User: How can a small helical binder grip a surface that mixes greasy tryptophan and methionine side chains with charged arginines and an aspartate? The site belongs to a bacterial HTH HARE-type domain-containing protein, and the minibinder has 71 residues.

Target: MSARDDLVTAARSLRDQGMTAFSLADLLATARRYGSTFPDPELKKALEAVIASPDDAAQDHDVFVEVRKGWYRLRR

Starting binder: MLSEEEKERRKKNQIVDIIATTSSMDMLYKDLIKAIEEGDFEDAEEIIELLENYNPVLARRLRELLRELRQ

The predicted pose of the binder on its target:
């Protein structure tokens, strides 16, 4: 499982709980609860790599949207 | 049939979850204070919507107060 996959699993769980957006802290805590073994810096780096750019059209690798600084949701 | 190791891991996860929630709400409180001080009431509404994820009773009260402030 990649760090990205662990973040997506965490985000899906948070969304299923009814959260409209999540902080980095929410994502890290949830990924750890679901058994992620990646250190926090690696999960943070993986998140940063898959955030949609506000200047660009949506890309296939864009997994998260930053709805405001420090707050994310799944693009889908 | 939880092992003692798994019971301990679940307790640690509960503590981390509480810390994450507290940290998230603290970020939102600081942002909300700034939005109100700057008169950015649209941003304040967005911040309160995020707070609702953690404490819907508080979010409802803050919406009421913001509405009164904007009168």
């Amino acid at each position: 499982m990649s760090a990205r996959d662990d973040l997506v699993t965490a985000a899906r769980s948070l969304r299923d709980q009814g959260m409209t957006a999540f902080s980095l802290a929410d994502l890290l805590a949830t990924a750890r609860r679901y058994g992620s073994t990646f250190p926090d810096p690696e999960l943070k780096k993986a998140l940063e790599a898959v955030i949609a750019s506000p200047d660009d059209a949506a890309q296939d690798h864009d997994v998260f949207v930053e709805v405001r600084k420090g707050w994310y949701r799944l693009r889908r | 049939m939880l092992s003692e190791e798994e019971k301990e891991r679940r307790k640690k996860n509960q503590i981390v979850d509480i810390i994450a929630t507290t940290s998230s709400m603290d970020m939102l409180y600081k942002d909300l204070i700034k939005a109100i001080e700057e008169g950015d009431f649209e941003d304040a509404e967005e911040i309160i919507e995020l707070l609702e994820n953690y404490n819907p009773v508080l979010a409802r009260r803050l919406r009421e107060l913001l509405r009164e402030l904007r009168q």

Model: It has to cover the nonpolar groups while giving the polar ones partners to replace the water they lose. All structures and binding changes here are computed predictions, with no measurement to confirm them.

User: The binder's Leu28, on helix 1, rests against target Trp71, and its Leu50, on helix 2, meets target Arg68 and Trp71. What does Leu28Ile+Leu50Tyr do?

Model: It is predicted to impair binding severely, so the starting design remains the current lead. The mutant has no reliable placement on the target. The fit around Trp71 may be disturbed, but neither edit can be singled out.

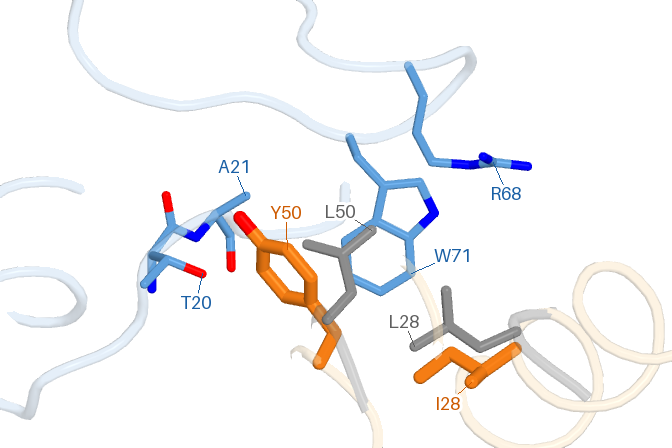
Leu28Ile+Leu50Tyr is laid onto the earlier pose, with old side chains gray, new ones orange, and target Thr20, Ala21, Arg68 and Trp71 blue. The close-ups each come from a single predicted structure, whose polar contacts are dashed; some don't hold up in repeat predictions, and the text doesn't count them.

User: What about Asn13His+Val16Glu on helix 1? Asn13 only grazes target Arg32 and Arg33, while Val16 touches target Ala29.

Model: This mutant is a better predicted binder and becomes the current lead. His13 lies against Arg33, and Glu16 forms a salt bridge with Arg32. A flat ring and a carboxylate both suit arginine, so either could contribute.

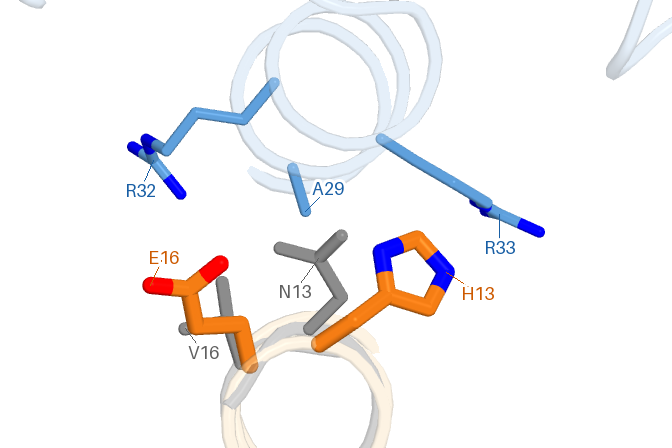
Asn13His+Val16Glu appears with target Ala29, Arg32 and Arg33.

User: And Leu28Phe alone, replacing the leucine against target Trp71?

Model: Predicted binding is far weaker, and no convincing complex emerges. Phenylalanine is also hydrophobic, which suggests that size or shape matters here.

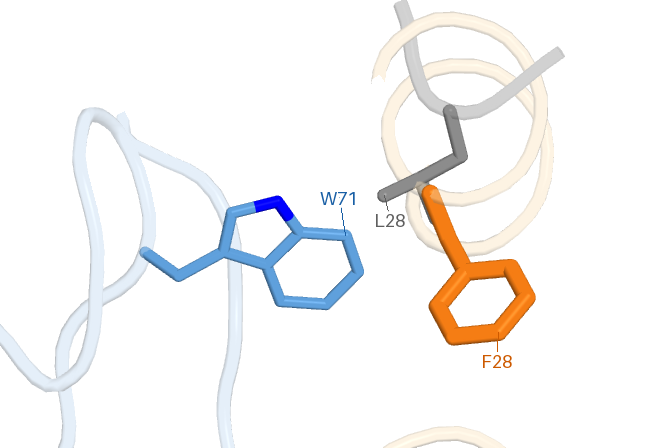
Leu28Phe is shown beside target Trp71.

User: Binder Ser24, on helix 1, hydrogen bonds to target Ser23 and Asp26 and touches Trp71. How does Ser24Glu fare?

Model: It is a much poorer predicted binder. Glu24 bonds to target Ser23 and the Ala25 backbone but leaves Asp26 and Trp71. The binder also loses its Glu16 and Asp17 salt bridges and its Ala20 contact. A longer, negative side chain near Asp26 probably displaces the helix.

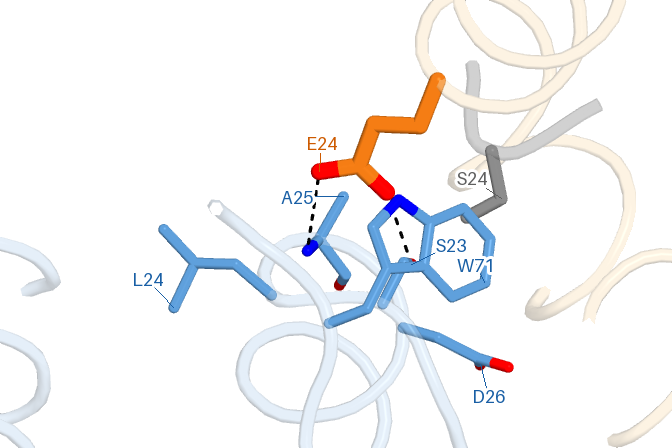
Ser24Glu is drawn with target Ser23, Ala25, Asp26 and Trp71.

User: Binder Asp31 pairs with target Arg68. Tyr54, on helix 2, sits against target Met19 and Trp71 and hydrogen bonds to Asp26. What follows from Asp31Asn+Tyr54Phe?

Model: Predicted binding is much weaker, with no dependable pose. The edits remove a charge and a hydroxyl that both had partners, and either loss could be responsible.

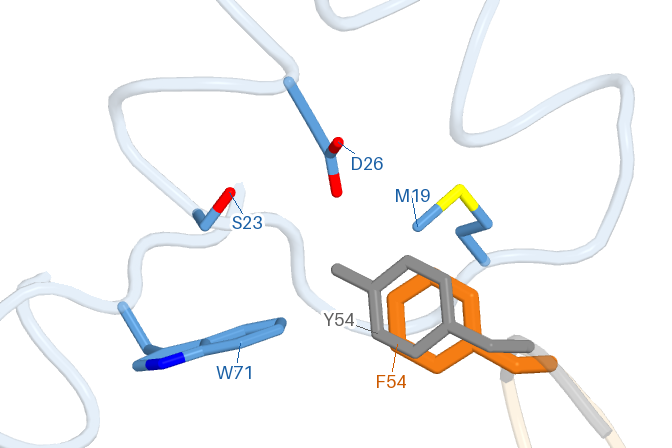
Tyr54Phe appears among target Met19, Ser23, Asp26 and Trp71.

User: Ser24Val+Tyr54Arg replaces the binder's hydroxyls that bond to target Asp26. What happens?

Model: The pair is predicted to impair binding greatly, and its contacts are uncertain. Arginine could in principle pair with aspartate, but that possibility does not rescue this combination.

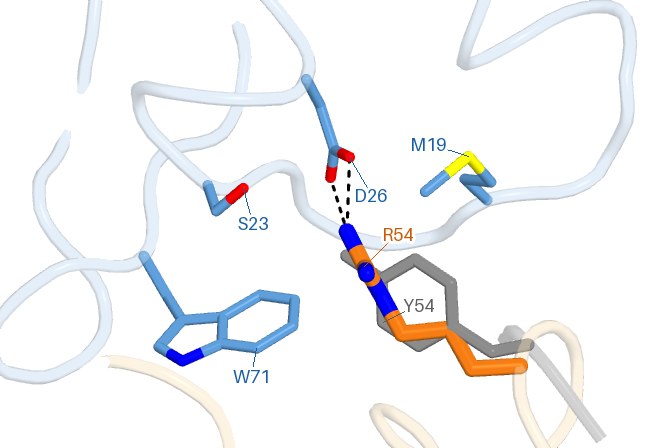
Tyr54Arg is shown with target Met19, Ser23, Asp26 and Trp71.

User: Asn53, on binder helix 2, touches target Met19 and hydrogen bonds to Thr20, including its backbone. What about Asn53Gln?

Model: The edit is predicted to improve binding and joins the current lead. Gln53 keeps those contacts and adds a hydrogen bond to the backbone of target Ala21. Its extra methylene probably lets the amide reach further along this loop.

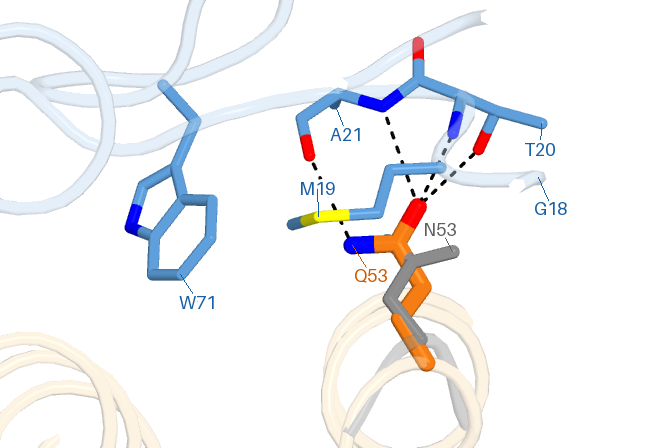
Asn53Gln is drawn with target Met19, Thr20 and Ala21.

User: How about Ser24Pro+Leu28Val, where both original residues touch target Trp71?

Model: This is a far poorer predicted binder, without a trustworthy docking arrangement. Proline lacks the hydroxyl and may distort the helix, while valine has less reach than leucine. Their effects cannot be separated.

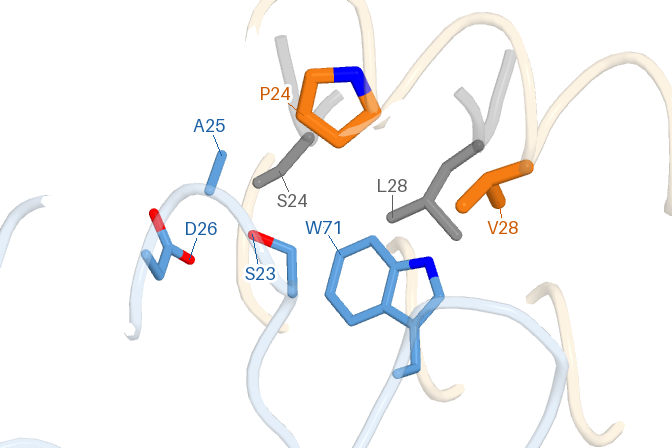
Ser24Pro+Leu28Val appears with target Ser23, Ala25, Asp26 and Trp71.

User: Binder Ala20 faces target Ala25 from helix 1, and Leu50 meets target Arg68 and Trp71. What does Ala20Arg+Leu50Met give?

Model: Much weaker predicted binding. Met50 keeps the leucine's partners. Arg20 still touches Ala25 and bridges to target Asp40, but comes close to the positive target Arg32. Binder Asp17 gains a bridge to Arg32, while His13 loses target Arg33 and Ser24 loses its bond to target Asp26. Repulsion and bulk may outweigh the new salt bridges, though methionine could share the blame.

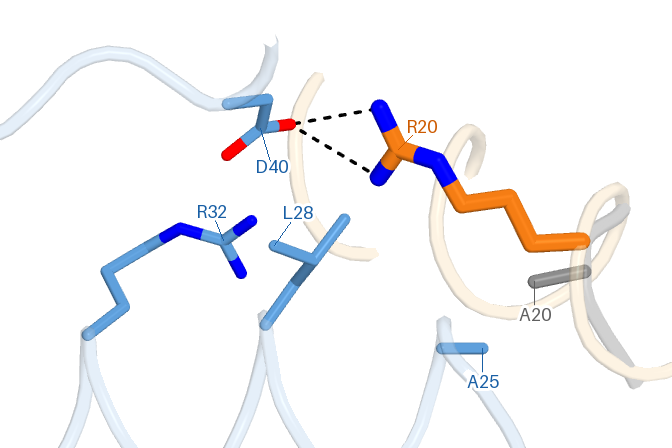
Ala20Arg is shown with target Ala25, Arg32 and Asp40, the old binder laid onto the new pose.

User: And Leu28Glu+Asp43Asn? Leu28 contacts target Trp71, and Asp43, on helix 2, pairs with target Arg68.

Model: The mutant is a much poorer predicted binder and cannot be placed with confidence. Putting a charge beside the tryptophan and neutralizing a partner of the arginine are both plausible costs.

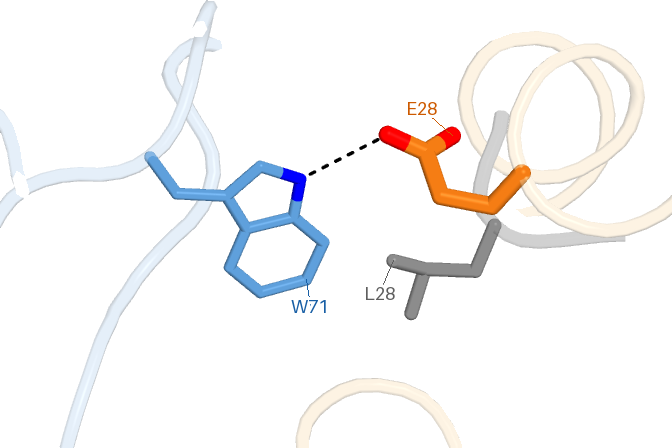
Leu28Glu is drawn beside target Trp71.

User: Binder Asp17 bridges to target Arg33, and Gln53 bonds to target Thr20 and Ala21. What about Asp17Glu+Gln53Ser?

Model: Together they are predicted to impair binding sharply. Glu17 retains the salt bridge, whereas Ser53 touches target Met19 but loses the loop hydrogen bonds. Serine's short reach is the likelier cause, although this pair does not isolate it.

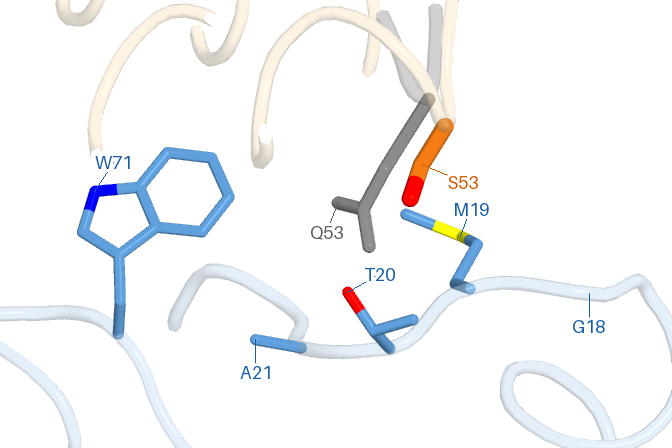
Gln53Ser appears with target Met19, Thr20 and Ala21.

User: What does Ser24Val do by itself, replacing the serine bonded to target Ser23 and Asp26?

Model: Predicted binding is far weaker, with no settled pose, so this edit is damaging even without Tyr54Arg. Taken with the glutamate result, it suggests that the position needs a side chain both small and able to hydrogen bond.

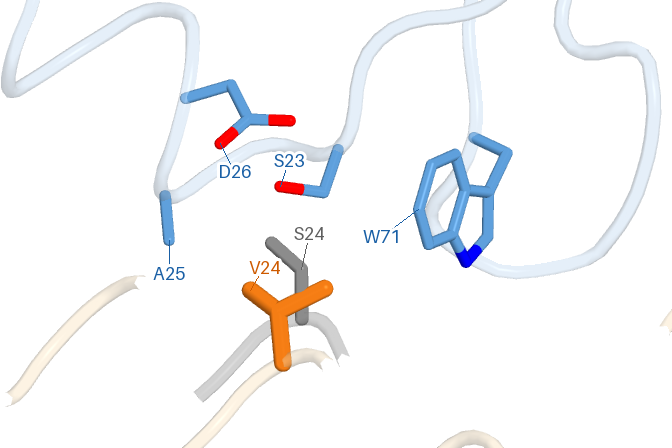
Ser24Val is shown among target Ser23, Ala25, Asp26 and Trp71.

User: How does Leu28Tyr fare at the contact with target Trp71?

Model: It is a far poorer predicted binder, and its interface is unresolved. As with phenylalanine, a rigid ring may not fit the space that leucine fills.

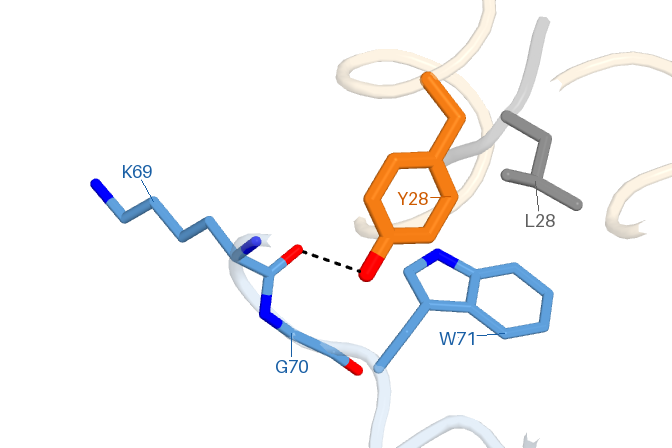
Leu28Tyr is drawn with target Lys69, Gly70 and Trp71.

User: And Leu28Trp+Tyr54Arg? Both old residues touch target Trp71, and Tyr54 also meets target Met19 and Asp26.

Model: The combination is predicted to impair binding heavily, leaving no credible arrangement to inspect. Crowding at binder position 28 or loss of the tyrosine's ring and hydroxyl could explain it.

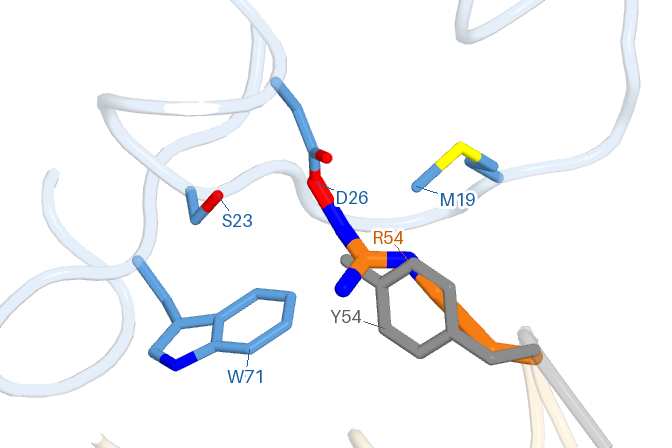
Tyr54Arg appears beside target Met19, Ser23, Asp26 and Trp71.

User: Asp17Asn changes the helix 1 residue that bridges to target Arg33. What is the result?

Model: Predicted binding is about the same, and the current lead keeps Asp17. Asn17 only brushes target Ala29 and Arg33. The salt bridge seems to add little, perhaps because water competes for both charges.

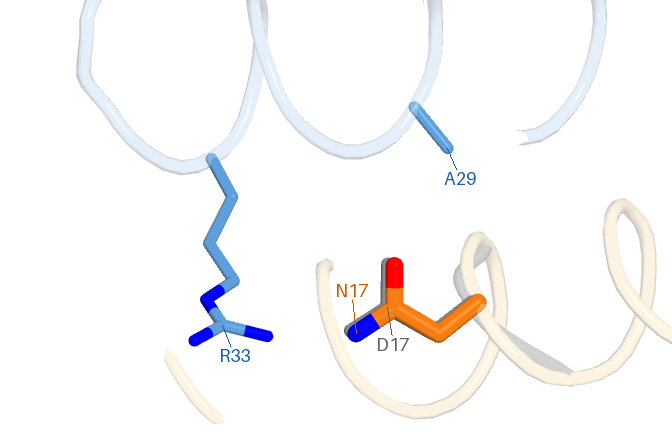
Asp17Asn is shown with target Ala29 and Arg33.

User: On binder helix 1, Arg10 has no persistent target contact, and the binder's own Ser23 just skims target Ala25. What about Arg10Glu+Ser23Ile?

Model: Predicted binding is stronger, and both edits enter the current lead. Glu10 forms a salt bridge with target Arg33, Ile23 nestles against Ala25, and binder Met27 now reaches target Trp71. Better charge matching and more nonpolar coverage probably help, in unknown proportions.

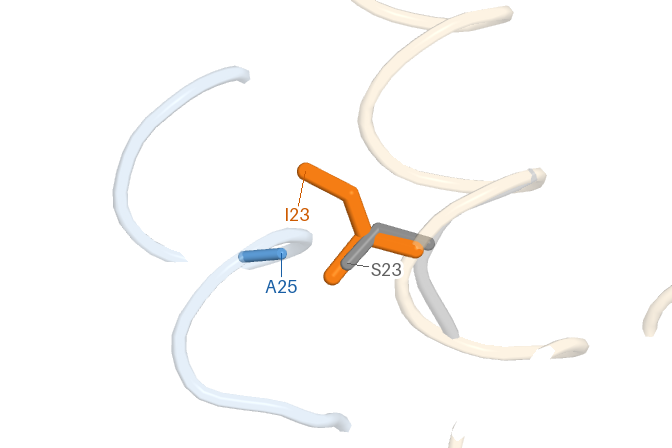
Binder Ser23Ile is drawn beside target Ala25.

User: What does Glu4Leu+Asp17Met do? Glu4 has no lasting partner on the target, and Asp17 pairs with target Arg33.

Model: It leaves predicted binding essentially unchanged, so neither edit is kept. Leu4 also finds no steady partner. Met17 trades the salt bridge for contact with target Ala29 and Thr30, binder His13 gains target Arg32, and Met27 loses target Trp71. These changes may roughly cancel.

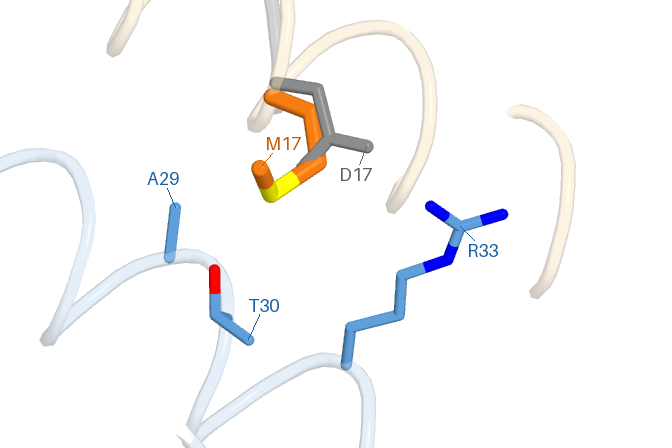
Asp17Met appears with target Ala29, Thr30 and Arg33.

User: With Glu10 and Ile23 in the current lead, Leu28 still rests against target Trp71. How does Leu28Tyr fare in this setting?

Model: It is again a much poorer predicted binder. This time Tyr28 is modelled against Trp71, and binder Met27 touches target Gly70. However, binder Leu50 loses Trp71 and Tyr54 loses its close packing with target Asp26. The larger ring apparently makes its contact at its neighbors' expense.

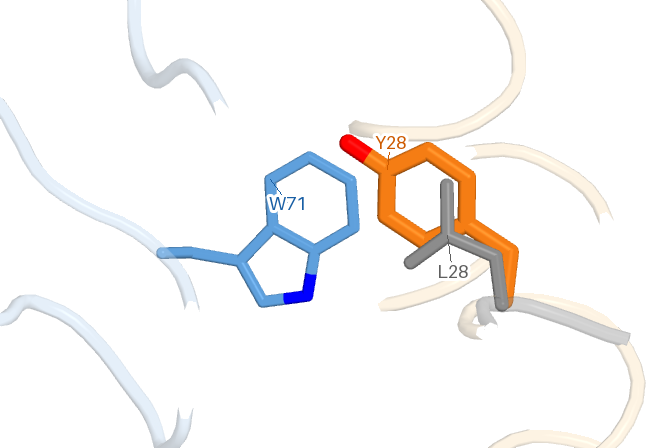
Leu28Tyr is shown beside target Trp71.

User: And Leu28Gln+Gln53Phe, changing the leucine at target Trp71 and the glutamine bonded to target Thr20 and Ala21?

Model: Predicted binding is far weaker, and no clear pose results. Glutamine brings polarity to a nonpolar contact, and the phenylalanine side chain cannot supply the loop hydrogen bonds. Either may be costly.

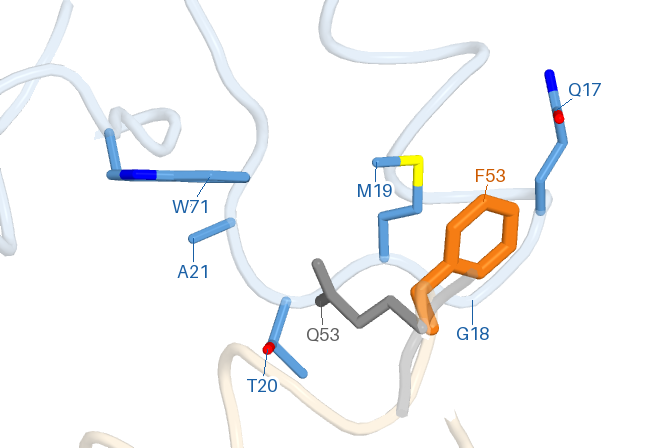
Gln53Phe is drawn with target Met19, Thr20 and Ala21.

User: Which design comes out best overall?

Model: The one carrying Arg10Glu+Asn13His+Val16Glu+Ser23Ile+Asn53Gln. It is a far better predicted binder than the start, with a confidently modelled interface.

Final binder: MLSEEEKEREKKHQIEDIIATTISMDMLYKDLIKAIEEGDFEDAEEIIELLEQYNPVLARRLRELLRELRQ

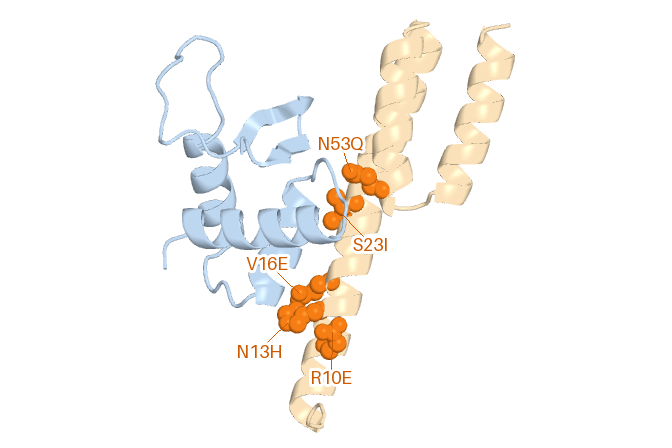
The whole final complex shows the target in pale blue, the binder in pale orange, and side chains that differ from the start as orange spheres.

User: What does this target want from a binder?

Model: The predictions favor a closely fitted patch around target Trp71, formed by binder Ser24, Met27, Leu28, Leu50 and Tyr54. Single edits support a small hydroxyl at position 24, bonding to target Ser23 and Asp26, and leucine over an aromatic ring at 28. The case for Leu50 and Tyr54, and for binder Asp31 and Asp43 opposite target Arg68, rests on contacts and paired edits.

Around that patch, they favor glutamine at binder position 53 to reach the target's loop backbone. Acids at 10 and 16 and histidine at 13 suit target Arg32 and Arg33, while isoleucine at 23 covers target Ala25, although these gains come from paired edits. Binder position 17 is tolerant despite its salt bridge.

The predictions argue against glutamate or valine at 24 and added bulk at 28. With less certainty, they also disfavor a polar residue at 28, arginine at 20, and a short or nonpolar side chain at 53.